# Substitutions in a minibinder against the ttgABC operon repressor

The target is the toluene efflux pump ttgABC operon repressor from Neisseriaceae.

Target sequence: MRKTKEEAQKTREQLMQSALDTFLEHGVARTSLAAIARNAGVTRGALYWHFKNKEDLFEALFEKIFLACRASLSDGLGEHDGQGLHRMLCGMFDRIRYDDTHRKLFTIIHLKCEFTEETRAVFDVKKKYIGLWEEQLRGLIRSCTERGELPQAIDPDLAVFYLHTVIDGLAGIWFCEPEADFSAFVQPVIDSAVYTLRHSPHLLRPSEKHPARHSLPATETAL

Starting binder sequence: MTPEELARRSDIPEEDIAALTLDDVPEYRRLLQLDDDEFQREFHEWKERFLVRRAAWRAARAAR

Structure prediction before any mutation:
């Protein structure tokens, strides 16, 4: 039976799901694309028609979650209520906790992929998509400063790096203990991170950390 | 094996079967004898050549 475009798309998604499950069970380095095809019940030809290599497969997985994340956050970026950054961070953890693809992919990258020469290209794909996500976050921080919701002098590179460490720390702890309920801690940690962005002098550009010259003395001579 | 069967086994869309030739069948059979690493590399090389041929076929069809 010949396959329609819709049936081929279903096979592609089936292969992506098989990849998540197979990588979770055996690790990235020890999983061949042929094993993914066998586990999905499809031929090697069908797999390699859709995906050139492991990197291409991870590209598709990361793109899927990035597009879902961006769509979810576009409404938050449109509202000027000072809560867009908070909504984005909370939504990120909700997806990691409750979305099967997000949860499995993050678990694989943190716990099932040794950093080796063999896996280097997979980490390059991860780095690409983290960069895209960080650019989106940087744009949100810029919008918040323009609205007066964050300090105008905030260093966006430091702010993004700080948030990234918070997110990775929370996710990493949660993945190591998936049956534990850390949900009561996620909200206070996010609230603390947003507070730090609003109030910490340590996230400001270096020139704004110096005692500011408030005015030049020229206006003081009339006194 | 027919070009149609090759397309089915390789998930090639129905619309692209016309760009397959009878020579693709023995090439695919040869690929099937390769180990997984060799199959990956050589199937990719075949796919790239097929995609070039498909583009030429589609252009010729549109010109008619």
């Amino acid at each position: 039976m010949r396959k329609t475009k819709e049936e081929a798309q279903k096979t592609r998604e089936q292969l992506m799901q098989s990849a998540l499950d197979t990588f979770l069970e055996h690790g990235v380095a020890r999983t061949s694309l042929a094993a993914i095809a066998r586990n999905a019940g499809v031929t090697r030809g069908a797999l390699y028609w859709h995906f050139k290599n492991k990197e291409d497969l991870f590209e598709a997985l990361f793109e899927k979650i990035f597009l879902a994340c961006r769509a979810s956050l576009s409404d938050g970026l449109g509202e000027h209520d000072g809560q867009g950054l908070h909504r984005m961070l909370c939504g990120m953890f909700d997806r990691i906790r409750y979305d099967d693809t997000h949860r499995k992919l993050f678990t694989i990258i943190h716990l099932k992929c040794e950093f080796t020469e063999e896996t280097r290209a997979v980490f390059d794909v991860k780095k690409k998509y983290i960069g895209l996500w960080e650019e989106q976050l940087r744009g949100l921080i810029r919008s918040c400063t323009e609205r007066g919701e964050l300090p105008q002098a905030i260093d966006p590179d430091l702010a993004v790096f700080y948030l990234h460490t918070v997110i990775d720390g929370l996710a990493g702890i949660w993945f190591c203990e998936p049956e534990a309920d850390f949900s009561a801690f996620v909200q206070p940690v996010i609230d603390s991170a947003v507070y730090t962005l609003r109030h910490s002098p340590h996230l400001l550009r270096p020139s704004e950390k110096h005692p500011a010259r408030h005015s030049l003395p020229a206006t003081e001579t009339a006194l | 094996m027919t070009p149609e069967e090759l397309a089915r086994r390789s998930d090639i869309p129905e619309e692209d079967i016309a760009a397959l030739t009878l020579d693709d069948v023995p090439e695919y059979r040869r690929l099937l004898q390769l180990d997984d690493d060799e199959f990956q590399r050589e199937f990719h090389e075949w796919k790239e050549r097929f995609l070039v041929r498909r583009a030429a076929w589609r252009a010729a069809r549109a010109a008619r």

All structures and binding effects described here are inferred by computation, not observed in experiments.

## 1. L32Q

Leu32, in the binder's third helix, hydrogen-bonds through its backbone to target Arg44. With glutamine in its place, predicted affinity is essentially unchanged, and the starting design remains the parent. Gln32 makes the same bond, which probably explains the tolerance: the contact belongs to the main chain.

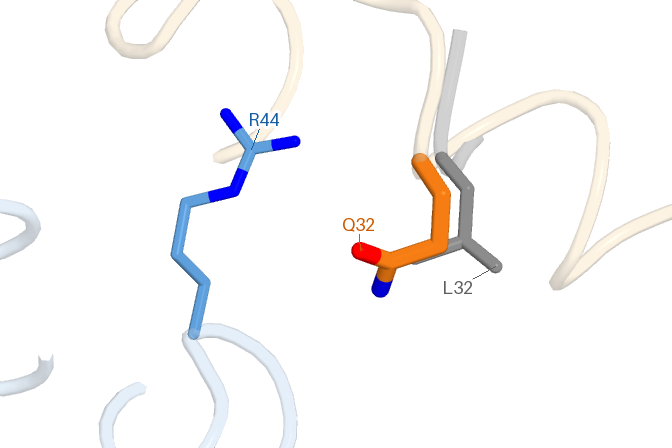
L32Q beside target Arg44, with the old side chain in gray, the new one in orange and the target in blue. These views use one predicted model apiece and draw its polar contacts as dashes; some don't hold up in repeat predictions, and the text doesn't count them.

## 2. Y28I

Isoleucine replaces Tyr28, a helix 3 residue that only grazes target Thr43 and Gly45. The variant is strongly disfavored by the calculation and is dropped. No reliable binding arrangement emerges. Such light contacts hardly explain the penalty, but the ring may support the binder's own packing in a way that a shorter, β-branched side chain cannot.

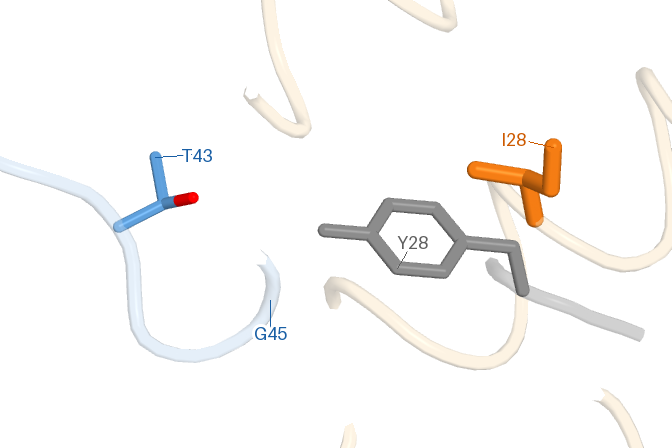
Y28I with target Thr43 and Gly45.

## 3. D36G

Asp36, in binder helix 4, rests against target Ala34 and forms salt bridges with target Arg38 and Arg44. Changing it to glycine is predicted to impair binding, so the aspartate stays. The variant cannot be placed on the target with confidence. Glycine removes a negative charge facing a basic patch and may also loosen the helix.

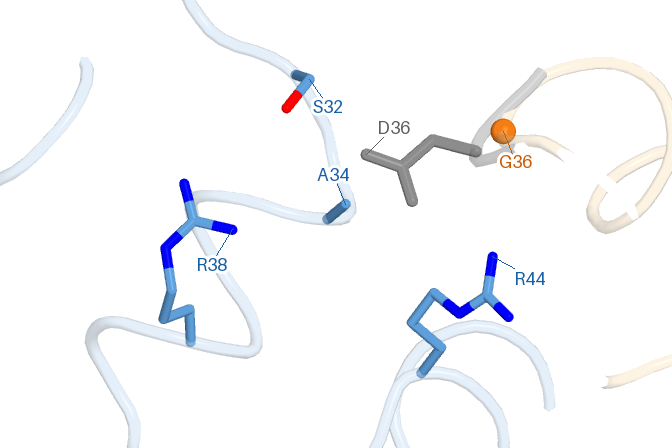
D36G with target Ser32, Ala34, Arg38 and Arg44.

## 4. F43W

This substitution enlarges the ring of Phe43, which lies in helix 4 against target Gly45 and Tyr48. The calculation shows no real preference, and the parent is retained. Trp43 keeps that packing and adds a hydrogen bond to the Gly45 backbone, while binder Asp36 loses its salt bridge to target Arg38. The site seems to accommodate a larger aromatic group without net benefit.

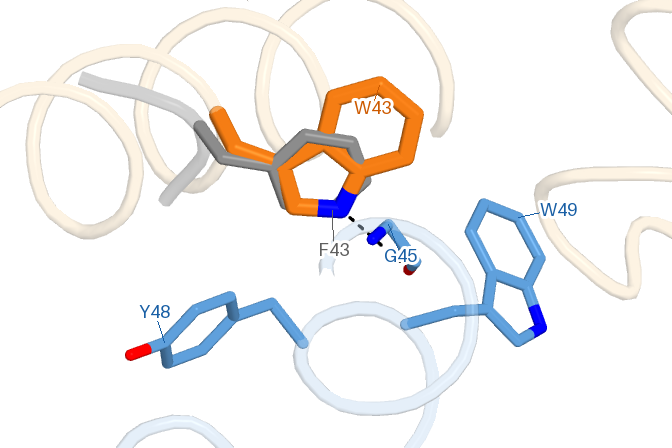
F43W with target Gly45, Tyr48 and Trp49.

## 5. H44N

The next residue in binder helix 4, His44, leans on target Lys52. Asparagine here is predicted to improve binding, and the variant becomes the parent.

Asn44 still touches Lys52 and now hydrogen-bonds to its backbone, so the compact amide may fit the main chain better than the imidazole does. More distant changes could also contribute: binder Glu4 comes against target Arg2, and binder Glu15 pairs with target Lys5.

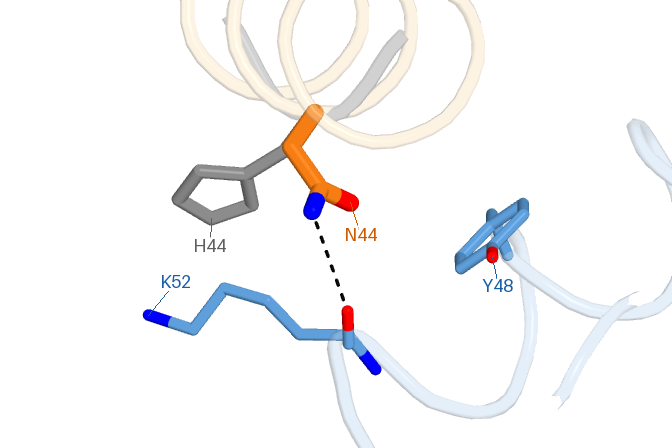
H44N with target Tyr48 and Lys52.

## 6. D11M

Methionine replaces Asp11, a binder loop residue nestled among target Lys3, Ala8, Thr11, Ala46 and His50. The aspartate forms a salt bridge with Lys3 and hydrogen-bonds to His50, while its backbone bonds to target Trp49. Predicted affinity decreases sharply, and Asp11 is kept.

Met11 touches Lys3, Thr11 and Ala46 but makes none of the polar interactions. Binder Glu4 and Ile17 also lose their packing against target Arg2. This pocket appears to need charge and hydrogen bonding that a hydrophobic chain cannot supply.

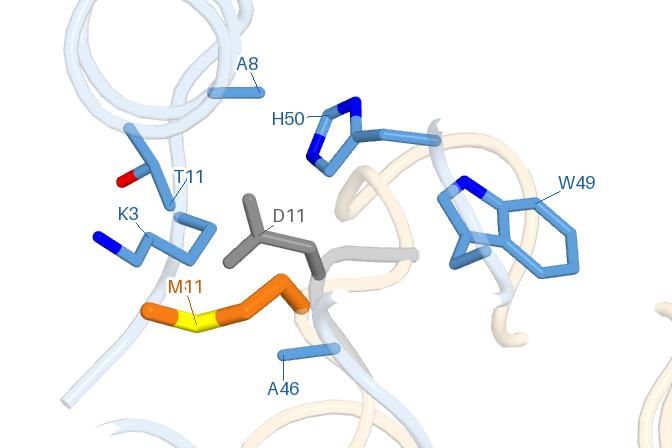
D11M among target Lys3, Ala8, Thr11, Ala46, Trp49 and His50.

## 7. P13L

In the same binder loop, Pro13 sits against target Trp49. Leucine is predicted to stabilize the complex and is carried forward with H44N.

Leu13 lies against target Lys5 instead. Binder Arg9 gains a main-chain hydrogen bond with the backbone of target Ala46, and binder Glu14 gains a salt bridge to target Arg2. Meanwhile, binder Glu4 and Ile17 stop packing against Arg2, and binder Glu15 loses its bridge to Lys5. The benefit may come from leucine meeting the lysine's aliphatic stem, from freeing the loop of proline's constraint, or both.

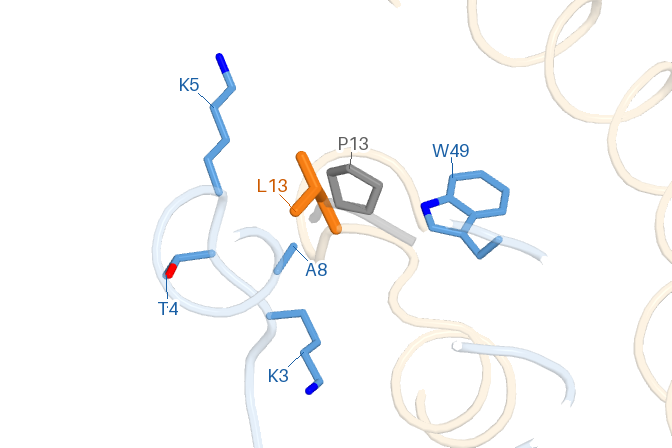
P13L with target Lys3, Thr4, Lys5, Ala8 and Trp49.

## 8. S10T

Ser10, at the end of binder helix 1, makes only glancing contact with target Gly45, Ala46 and Trp49. With threonine, predicted affinity increases, making S10T/P13L/H44N the parent.

Thr10 settles against Gly45, as does binder Tyr28, and binder Ile17 returns to target Arg2. Glycine leaves its backbone exposed, and the added methyl group plausibly fills some of the space above it.

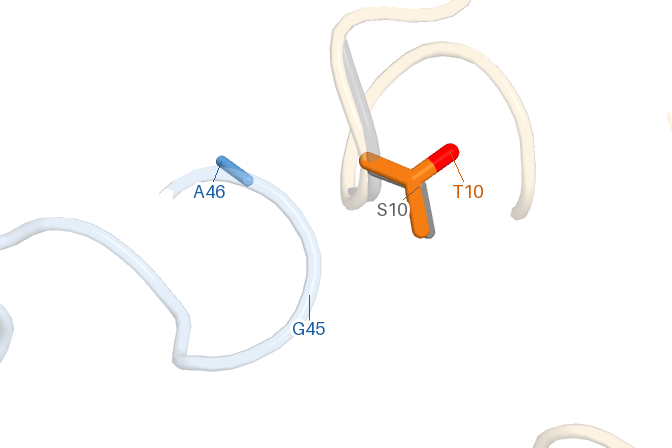
S10T with target Gly45 and Ala46.

## 9. R8D

This substitution reverses the charge of Arg8, a helix 1 residue that touches target Met1. Predicted binding stays about level, and the parent stands. Asp8 retains the contact and hydrogen-bonds to the Met1 backbone, while binder Asp36 regains its bridge to target Arg38. A bond to a presumably mobile chain terminus may be worth little.

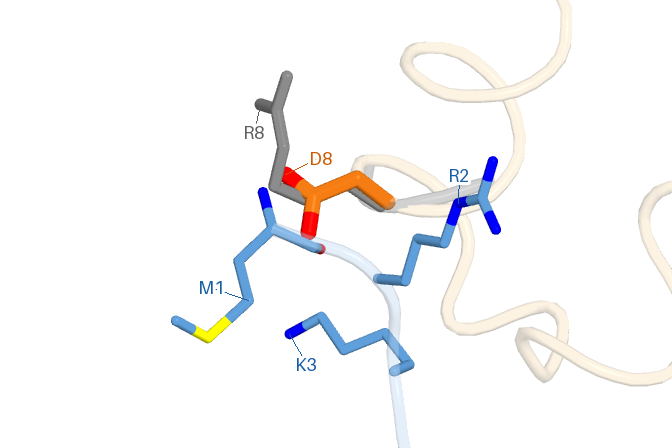
R8D with target Met1, Arg2 and Lys3.

## 10. L13K

Lysine takes the place of Leu13, the binder loop residue lying against target Lys5. This is predicted to diminish binding greatly, so leucine stays. Lys13 finds no lasting contact with the target, and binder Asp11 loses a hydrogen bond to target Thr11. A positive charge is probably unwelcome so near target Lys3 and Lys5.

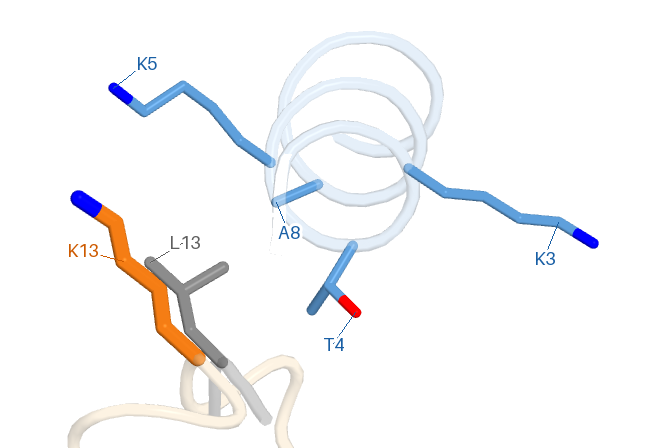
L13K with target Lys3, Thr4, Lys5 and Ala8.

## 11. E4D

In the parent, Glu4 of helix 1 forms a salt bridge with target Arg2. Shortening it to aspartate has little effect on predicted affinity, and the change is not adopted. Asp4 has no persistent partner on the target, which suggests that this peripheral bridge is dispensable.

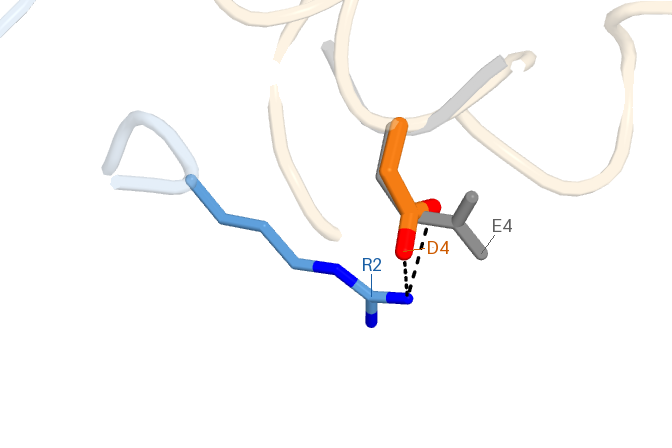
E4D with target Arg2.

## 12. R8E

Binder Arg8, in contact with target Met1, now becomes glutamate. The calculation is indifferent, leaving the parent as it is. Glu8 still touches Met1, and the bridge between binder Asp36 and target Arg38 appears again. As with aspartate, the sign of the charge at position 8 seems unimportant.

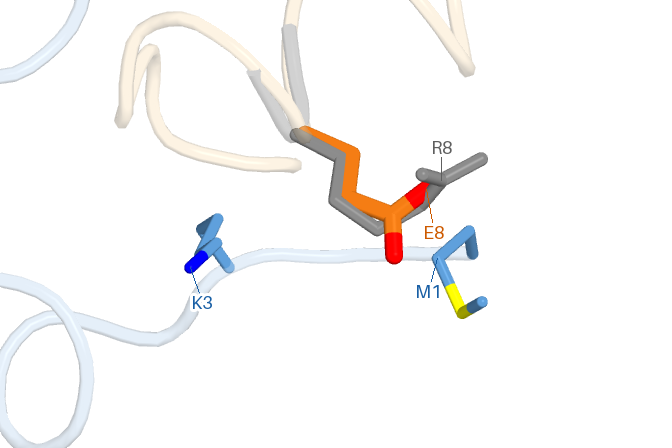
R8E with target Met1 and Lys3.

## 13. F39L

Phe39, in binder helix 4, lies across target Arg44, Gly45 and Tyr48. Leucine is predicted to destabilize the complex severely and is not kept. The modelled placement is too uncertain to assign new contacts. Hydrophobicity alone seems insufficient here: a broad, flat ring probably covers the glycine and its neighbors better than a smaller, branched side chain.

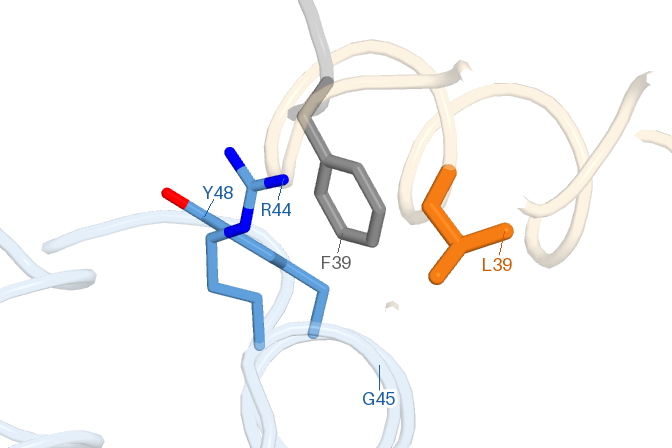
F39L, superimposed on the parent's pose, with target Arg44, Gly45 and Tyr48.

## 14. R54W

Farther along helix 4, tryptophan replaces Arg54, which just brushes target Trp49. The calculation strongly disfavors this variant, and arginine is retained.

Trp54 makes no stable target contact, and the binder shifts. Its Arg8 leaves target Met1, and its Arg9 loses the backbone bonds to target Thr43 and Ala46. New contacts form from binder Leu22, Tyr28 and Asp36 to target Gly45, Thr43 and Arg38, respectively, but apparently do not compensate. The shift may account for the penalty, though the contacts do not reveal what triggers it.

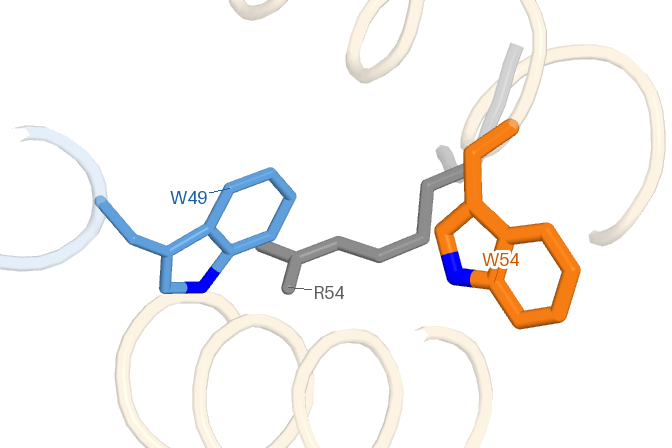
R54W with target Trp49.

## 15. R9M

Arg9, in binder helix 1, uses its backbone to hydrogen-bond with target Thr43 and Ala46. On substitution with methionine, predicted affinity decreases steeply, so the parent is unchanged. No dependable model of the complex results. Methionine could in principle make the same backbone bonds, so these contacts do not explain the loss. The arginine side chain may help hold this part of the binder in shape.

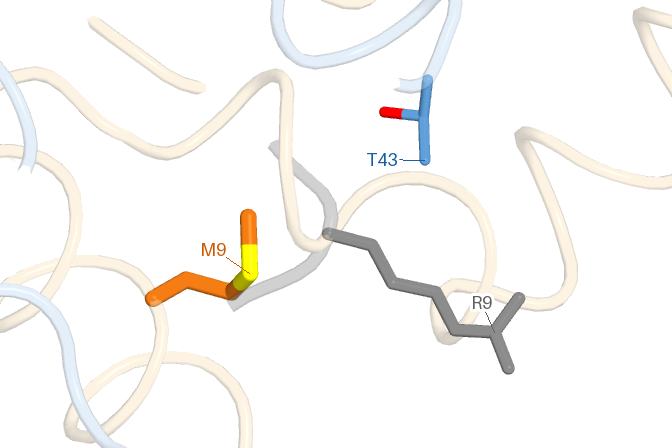
R9M, superimposed on the parent's pose, with target Thr43.

## 16. F43M

In the current parent, Phe43 of helix 4 contacts target Gly45, Tyr48 and Trp49. Methionine is predicted to impair binding and is set aside. Met43 reaches Gly45 and Tyr48 but not Trp49, although binder Leu13 gains contact with target Thr4. Given the earlier tolerance of tryptophan, the position seems to prefer an aromatic ring to a flexible chain.

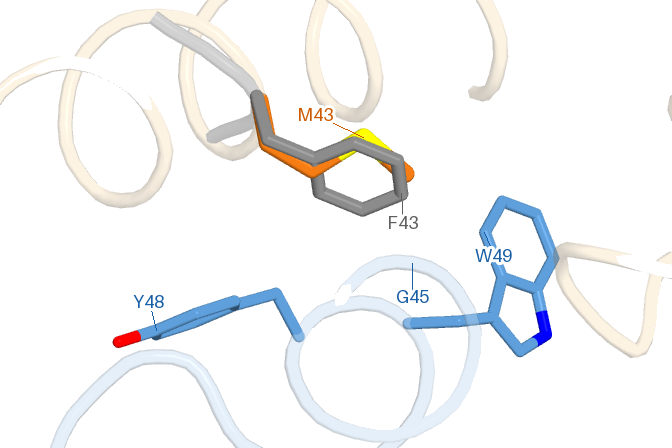
F43M with target Gly45, Tyr48 and Trp49.

## 17. R8M

Here binder Arg8, resting on target Met1, gives way to uncharged methionine. Predicted binding is much the same, and the parent is kept. Met8 spreads across target Met1, Arg2 and Lys3. Binder Asp36 gains its bridge to target Arg38, while binder Glu14 loses its bridge to target Arg2. These changes may offset one another, but the simplest reading of all the position 8 variants is that this side chain matters little.

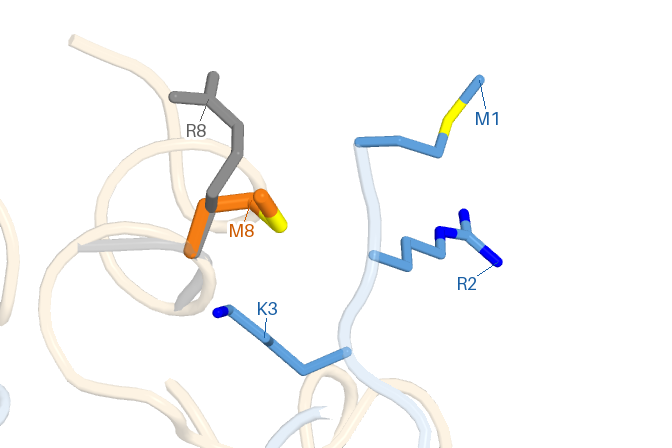
R8M with target Met1, Arg2 and Lys3.

## The final design and what the target wants

The best design is S10T/P13L/H44N. Its interface is modelled with confidence, and the calculation favors it over the starting binder by a wide margin.

Final binder sequence: MTPEELARRTDILEEDIAALTLDDVPEYRRLLQLDDDEFQREFNEWKERFLVRRAAWRAARAAR

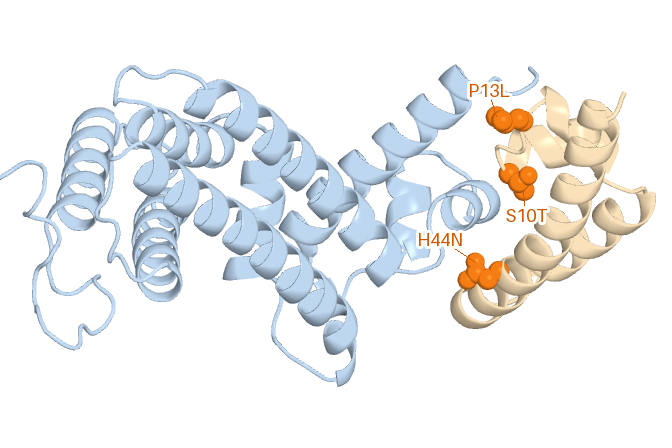
The final complex, with the target in pale blue, the binder in pale orange and the substituted side chains Thr10, Leu13 and Asn44 as orange spheres.

The predictions favor a binder that covers the target helix bearing Arg44, Gly45, Tyr48 and Trp49 with aromatic and other closely fitting side chains. On the binder, that means phenylalanine at 39, an aromatic ring at 43, tyrosine at 28 and threonine at 10, all meeting target Gly45. Binder Ile12, Lys47, Phe50 and Leu51 surround target Trp49, and binder Gln40 bonds to target Tyr48 and Lys52, although no variant tests these positions.

Around this core, the calculation prefers specific polar partners: binder Asp11 for target Lys3, Thr11 and His50, binder Asp36 for target Arg44, and binder Asn44 for the backbone of target Lys52. Beside target Lys5, it prefers a nonpolar leucine at binder position 13.

The changes to avoid, by these predictions, are removing the carboxylates at binder positions 11 and 36, replacing the rings at 28, 39 and 43 with nonaromatic chains, and placing a positive charge at 13. Binder Arg9 and Arg54 are also best retained, even though their side chains do little directly at the interface. Binder positions 4, 8 and 32 tolerate the substitutions tried, and extra contacts from position 8 to the target's amino terminus bring no predicted gain.